Client: How does a nanobody grip a helical surface where acidic side chains sit beside hydrophobic ones? The target is a bacterial toxin of the RelE/ParE family, from a type II toxin-antitoxin system.

Target sequence: MFCIFTAQAETDLESIADYIALDNPARALSFVQEIRERCRHIAHAPRGYPLAPEYGEDIRKLPFGNYLILYTLQADDIVILHIPHSARDLPVHS

Starting nanobody: QVQLQESGGGLVQAGGSLRLSCAASGNTFSSNSFGWYRQAPGKEREFVAAILSSGITGYADSVKGRFTISRDNAKNTVYLQMNSLKPEDTAVYYCASLSGGYWGQGTQVTVSS

Predicted structure:
């Protein structure tokens, strides 16, 4: 089972790194690497995280710090869709 | 995809200067942020400098005022200008994307006293 990052998810990781680097450039890369590693661990229990219907059908959510990892399962792959910041990137209705 | 290749390392006397280059290949260089990291023998890899896609820069305290990171989007290249070099700057220098997806192979910098 592969962990695949969409173009949007890669853009989110770049934005996360840039945001952290404004205050703590030494921490930017290490934090993003922790997110990437956490995403790879989804393979241990792909359906073990809650469905998040507010983000779409068959989307699941995995909290990581102040971020929310949104993913879906496609065949035998884990597809990372979006990594919003919980305080800054809330859904439209909240 | 981004591939990174460092160059410009070598042997230099203390007080001297070197300029490192990190050539990137791929289709998204201008939208990426990059950093320089270094590792001396027996030590952990440490942050040296970063340059964001916006052009904002950041430095480790140990190199502020001596090192300058820059980028040339037309050449898909990140630079590290190292001035007033000290023996403690001796290390293998790596460039990497800040998103964590890509690392170079490293270039050796040796500063003799």
């Amino acid at each position: 089972m592969f962990c695949i990052f969409t173009a949007q998810a890669e853009t989110d990781l770049e934005s996360i790194a840039d945001y952290i680097a404004l205050d703590n450039p030494a921490r930017a890369l290490s934090f993003v690497q922790e997110i990437r590693e956490r995403c790879r661990h989804i393979a241990h229990a792909p359906r073990g995280y809650p469905l998040a219907p507010e983000y779409g059908e068959d989307i699941r959510k995995l909290p990581f710090g102040n971020y929310l990892i949104l993913y879906t399962l496609q065949a035998d792959d884990i597809v990372i869709l979006h990594i919003p910041h919980s305080a800054r990137d809330l859904p439209v209705h909240s | 995809q981004v591939q990174l290749q460092e160059s410009g390392g070598g042997l230099v006397q203390a007080g001297g200067s070197l300029r490192l280059s990190c050539a990137a290949s791929g289709n998204t260089f201008s939208s990426n942020s990059f950093g320089w990291y270094r590792q001396a023998p027996g030590k952990e890899r440490e942050f040296v400098a970063a340059i964001l896609s916006s052009g904002i820069t950041g430095y480790a305290d140990s190199v502020k005022g001596r090192f300058t990171i820059s980028r040339d989007n037309a050449k898909n290249t990140v630079y590290l200008q190292m001035n007033s070099l000290k023996p403690e700057d001796t290390a293998v220098y790596y460039c990497a994307s800040l998103s964590g997806g890509y690392w170079g192979q490293g270039t050796q910098v040796t500063v003799s006293s």

Consultant: It has to cover the hydrophobic groups without stranding charges away from water. The structures and binding changes I describe are all computed, not measured. Numbering runs sequentially along each chain, without an antibody scheme.

At the start, binder Ser33 in CDR1 hydrogen-bonds to target Asp18. In CDR2, Leu52 and Ile56 rest against the target's Asp18 and Leu22, respectively. Ser99 in CDR3 touches target Glu14, and its backbone hydrogen-bonds to target Arg36. From the framework, Phe47 covers the target's Pro25 and Ala26, while Tyr37 and Trp103 meet its Leu29.

Client: Say we put arginine in place of Ser33. Gain, loss, or no real change in predicted binding?

Consultant: A large loss. Serine hydrogen-bonds to target Asp18, whereas the arginine variant has no reliable docked structure. The charges are complementary, so the likelier problem is fitting such a long side chain.

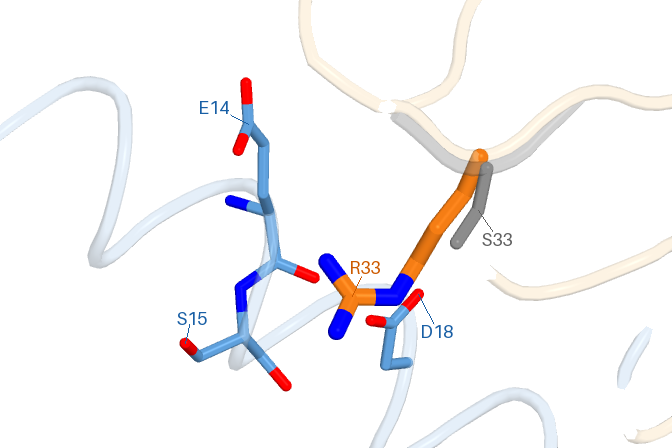
Arginine in place of Ser33, overlaid on the earlier pose near Glu14, Ser15 and Asp18, with the old side chain gray, the new one orange and target residues blue. Throughout, dashed lines are the polar contacts of just the one model drawn; some don't hold up in repeat predictions, and the text doesn't count them.

Client: Is a variant with serine in place of Leu52 and glycine in place of Ile56 a downgrade from the best design so far?

Consultant: No, essentially a lateral move in the predictions. Ser52 only grazes the target's Asp18, Ala21 and Leu22, and Gly56 gives up the Leu22 contact. Binder Ala50 now meets target Pro25, which may compensate, or those CDR2 side chains may contribute little. We keep the starting design.

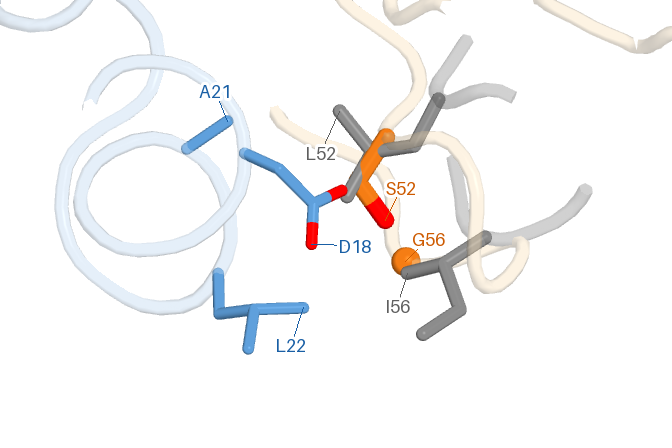
Serine in place of Leu52 and glycine in place of Ile56, with target Asp18, Ala21 and Leu22.

Client: Does lysine in place of Asn32, with tyrosine in place of Ser33, hurt binding?

Consultant: Yes, it is predicted to hurt badly. Asn32 skims target Glu14 and Ser33 bonds to target Asp18, but with both replaced the complex becomes uncertain. Tyrosine may be too bulky here, though either substitution could be responsible.

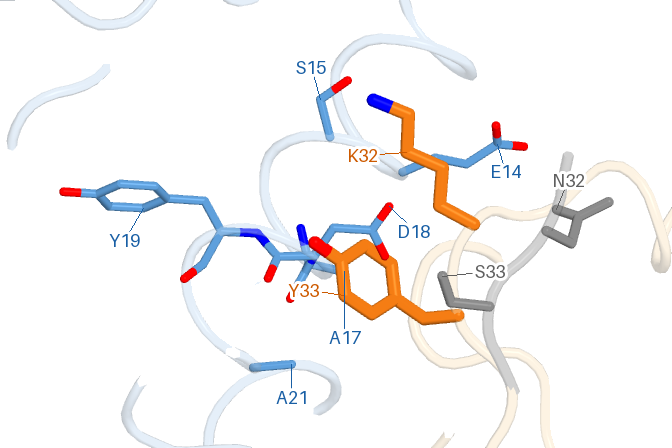
Lysine in place of Asn32 and tyrosine in place of Ser33, overlaid on the earlier pose near target Glu14, Ala17 and Asp18.

Client: Will arginine in place of Gly101 let the binder engage the target more strongly?

Consultant: Yes, much more strongly, by prediction. This CDR3 glycine hardly reaches target Arg36, while arginine lies against target Glu10 and forms a salt bridge with it. Added surface and complementary charge plausibly both help. This becomes the best design so far.

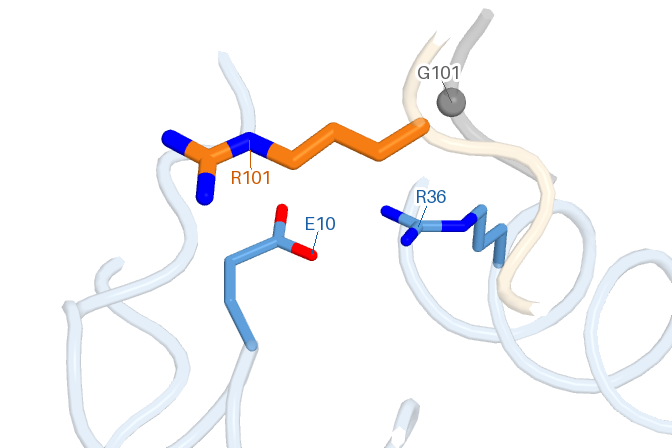
Arginine in place of Gly101, with target Glu10 and Arg36.

Client: Suppose we now use valine in place of Ser33 and glycine in place of Arg101. Gain, loss, or little change?

Consultant: A large predicted loss. Valine touches the target's Ala17 and Asp18 but has no hydroxyl to bond with, and Gly101 trades the Glu10 salt bridge for a backbone hydrogen bond to target Gln33. The binder shifts, gaining hydrogen bonds from Tyr37 to the target's Pro25 backbone and from Ser53 to its Asp18. Meanwhile Phe47 leaves target Ala26 and Ser99 leaves target Leu13. Undoing the arginine probably explains at least part of the drop.

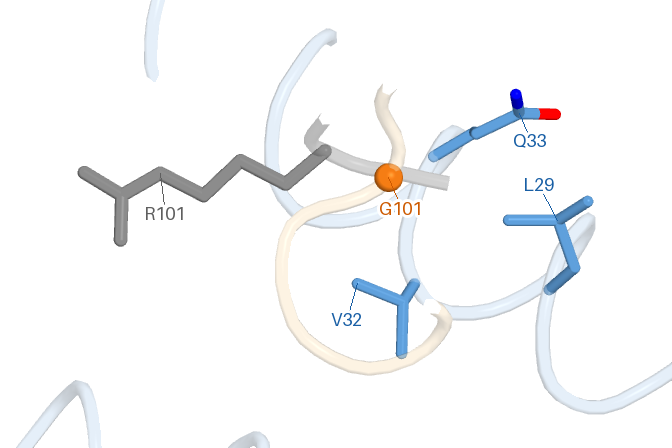
Glycine in place of Arg101, with the old binder overlaid on the new pose near target Leu29, Val32 and Gln33.

Client: Should arginine in place of Leu52, with glutamine in place of Gly100, count as a downgrade?

Consultant: Yes, a steep predicted downgrade, with no dependable binding arrangement. In the best design so far, Leu52 lies against target Leu22, and Gly100 in CDR3 brushes the target's Leu29 and Arg36. Either larger side chain might crowd the interface.

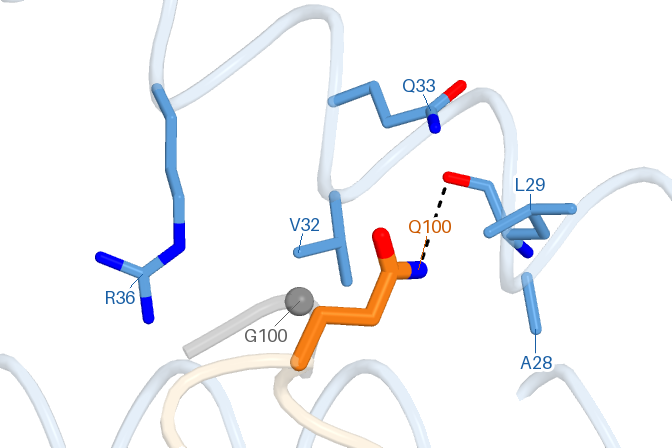
Glutamine in place of Gly100, with target Leu29, Val32, Gln33 and Arg36.

Client: Is binding harmed by phenylalanine in place of Leu98 together with glycine in place of Arg101?

Consultant: Yes, severely in the predictions, and the binder cannot be placed with confidence. Leu98 in CDR3 nestles against the target's Ala17 and Ala28, where a rigid ring might fit poorly. But the salt bridge to target Glu10 goes too, so the ring's own cost is unclear.

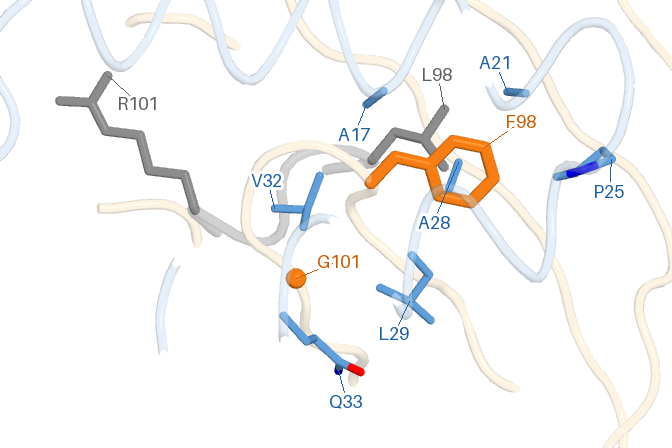
Phenylalanine in place of Leu98 and glycine in place of Arg101, with target Ala17, Ala28, Leu29 and Gln33.

Client: Would tryptophan in place of Gly58 and valine in place of Ser97 give a stronger grip?

Consultant: No, a much weaker one is expected. In CDR2, tryptophan covers the target's Pro25 and Ala26, where glycine only grazes Pro25. In CDR3, valine loses serine's faint contact with target Leu29. Binder Leu98 picks up Leu29, but Trp103 loses it, and Phe47 comes off Pro25. The new contacts seem to displace useful framework ones.

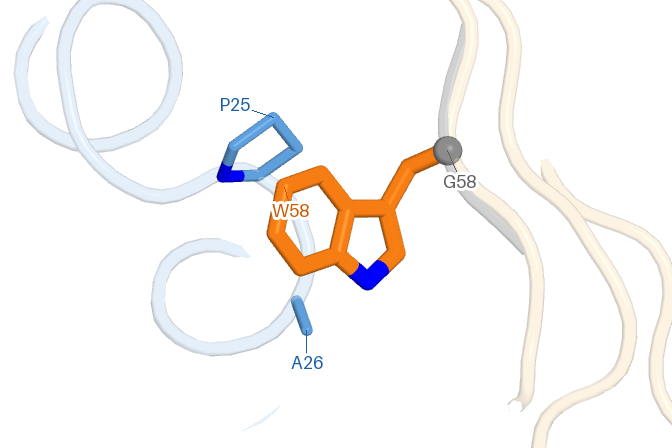
Tryptophan in place of Gly58, with the old binder overlaid on the new pose near target Pro25 and Ala26.

Client: Say we engineer asparagine in place of Gly58 and proline in place of Ser99. Which way does binding go?

Consultant: Sharply down in the predictions, with no trustworthy complex. Gly58 has little target contact, but Ser99 sits against the target's Leu13 and Glu14 and makes the backbone bond to its Arg36. Proline restricts the backbone and could distort that loop, though asparagine may share the blame.

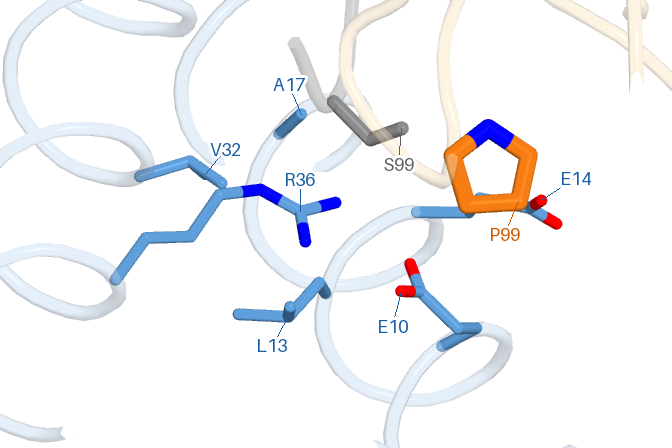
Proline in place of Ser99, overlaid on the earlier pose near target Leu13, Glu14 and Arg36.

Client: Is tryptophan in place of Leu98, on its own, a step down from the best design so far?

Consultant: Yes, a big predicted step down. Leucine's fit against the target's Ala17 and Ala28 gives way to an unresolved binding mode. Tryptophan is also hydrophobic, so size or shape is the probable obstacle.

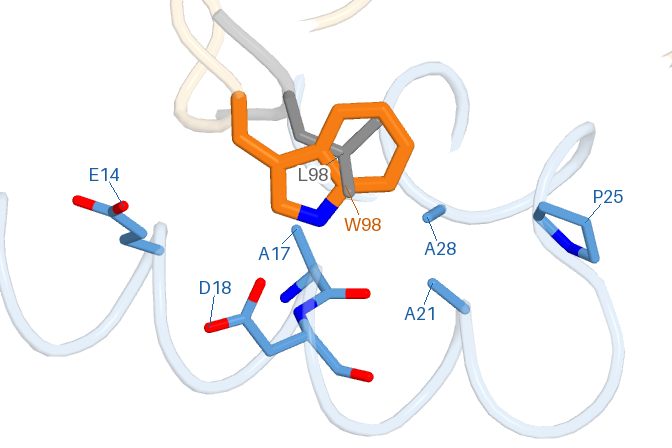
Tryptophan in place of Leu98, with target Ala17, Ala21 and Ala28.

Client: Does glutamine in place of Ser99, with tyrosine in place of Arg101, hurt?

Consultant: Yes, predicted binding falls greatly, and no convincing pose emerges. Glutamine may be too long for serine's spot by the target's Leu13 and Glu14, and tyrosine lacks the positive charge that pairs with its Glu10. Their effects cannot be separated.

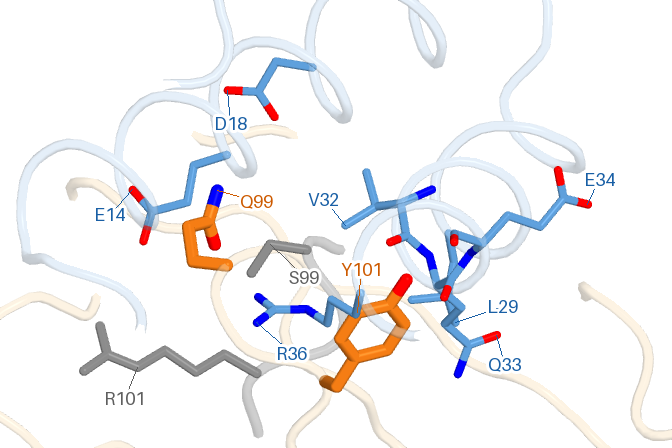
Glutamine in place of Ser99 and tyrosine in place of Arg101, overlaid on the earlier pose near target Glu14, Gln33 and Arg36.

Client: Will glycine in place of Leu98 make the binder hold more tightly?

Consultant: No, far less tightly by prediction, and its placement is uncertain. Glycine removes the side chain that meets the target's Ala17 and Ala28, presumably leaving a gap and a looser loop.

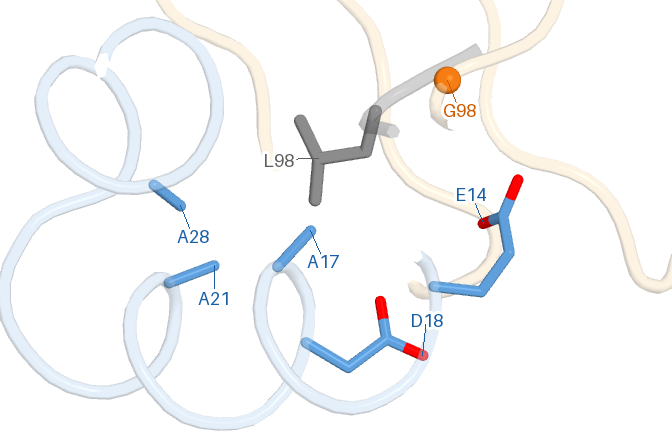
Glycine in place of Leu98, with target Ala17, Ala21 and Ala28.

Client: Suppose we put glutamate in place of Ser33. Gain, loss, or no real change?

Consultant: A heavy computed loss. Glutamate still touches target Asp18, but the hydrogen bond is replaced by two negative charges close together, which probably repel.

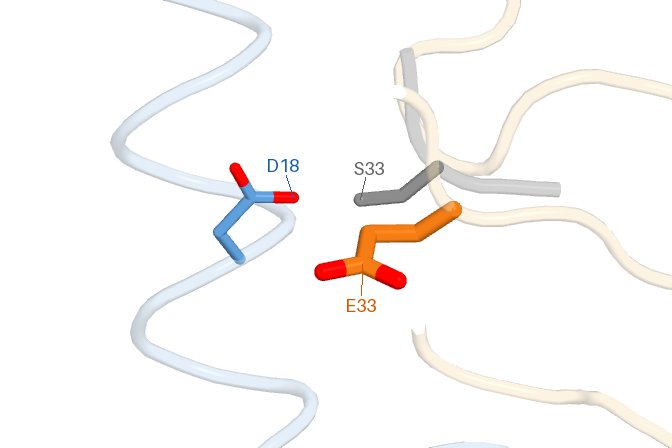
Glutamate in place of Ser33, with target Asp18.

Client: Would threonine in place of Ser99 and lysine in place of Arg101 be a downgrade?

Consultant: No, a predicted upgrade, and we carry both forward. Threonine keeps serine's contacts with the target's Leu13 and Glu14, and the backbone bond to its Arg36. Lysine still lies against target Glu10, although without a salt bridge. The contacts don't explain the gain. Threonine's extra methyl might improve the fit, but neither substitution appears alone.

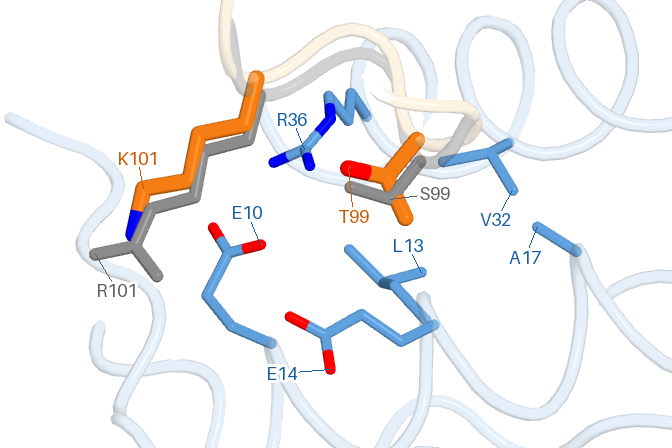
Threonine in place of Ser99 and lysine in place of Arg101, with target Glu10, Leu13, Glu14 and Arg36.

Client: Does binding suffer with lysine in place of Leu52 and leucine in place of Gly100?

Consultant: Yes, badly in the predictions, which settle on no clear complex. Beforehand, Leu52 rests against target Asp18 and Gly100 skims target Leu29. Lysine and leucine look like chemical matches for those partners, so room or loop shape may be the limit, at either position.

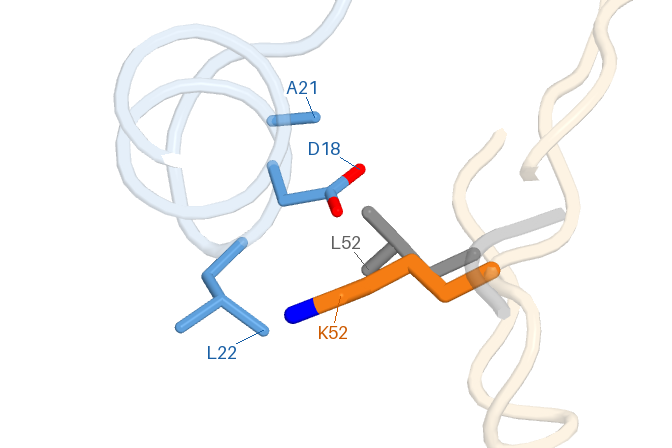
Lysine in place of Leu52, with target Asp18, Ala21 and Leu22.

Client: Will glycine in place of Ser33 and phenylalanine in place of Leu52 strengthen engagement?

Consultant: No, it is expected to be much weaker, with the docking in doubt. Both original residues meet target Asp18. Glycine removes the hydrogen-bonding hydroxyl and phenylalanine adds bulk beside the acid, and either could be costly.

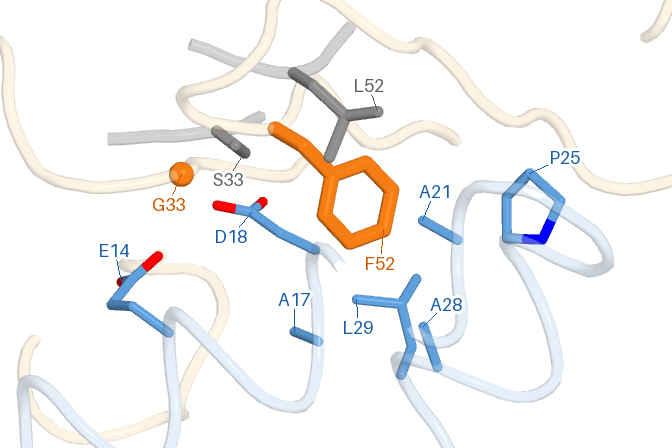
Glycine in place of Ser33 and phenylalanine in place of Leu52, with target Ala17, Asp18 and Ala21.

Client: Say we put serine in place of Leu98. Gain, loss, or much the same?

Consultant: A large modelled loss. Leucine sits firmly against the target's Ala17 and Ala28, whereas serine makes only glancing contact with its Ala17, Asp18 and Leu29. A small polar group apparently cannot fill this hydrophobic space.

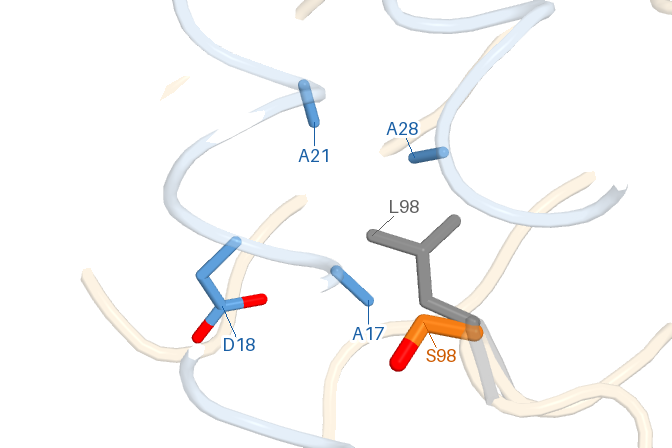
Serine in place of Leu98, with target Ala17, Asp18, Ala21 and Ala28.

Client: Which design is best overall?

Consultant: The one with threonine in place of Ser99 and lysine in place of the original Gly101. It is predicted to bind far better than the start, with moderate confidence in its interface.

Final nanobody: QVQLQESGGGLVQAGGSLRLSCAASGNTFSSNSFGWYRQAPGKEREFVAAILSSGITGYADSVKGRFTISRDNAKNTVYLQMNSLKPEDTAVYYCASLTGKYWGQGTQVTVSS

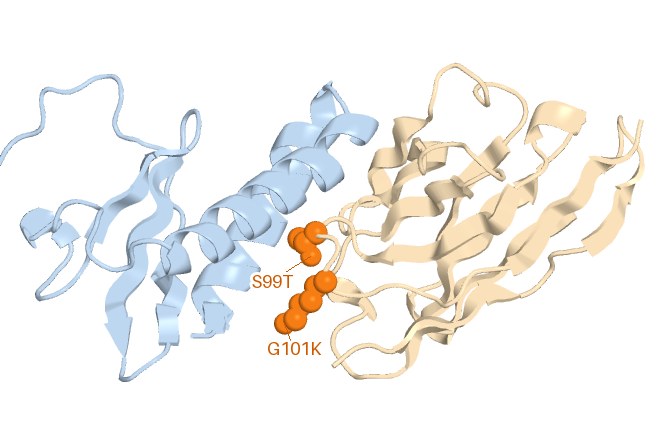
The whole final complex, with the target pale blue, the binder pale orange and side chains that differ from the start as orange spheres.

Client: So what does this target want from a binder?

Consultant: The predictions favor a long, positive side chain at binder position 101, reaching target Glu10, though a salt bridge is not essential. They favor serine or threonine at 99, against the target's Leu13 and Glu14, with the backbone bonded to its Arg36. Position 98 suits leucine, against target Ala17 and Ala28, and position 33 suits a small hydrogen-bond donor for target Asp18. The framework aromatics Tyr37, Phe47 and Trp103 appear worth keeping against the target's Pro25, Ala26 and Leu29, while positions 52 and 56 tolerate being trimmed together.

The predictions disfavor a negative charge or a long side chain at 33, and much larger or smaller residues at 98. Added bulk at 52, 58 or 100 and proline or glutamine at 99 also look risky, though that evidence comes only from paired substitutions.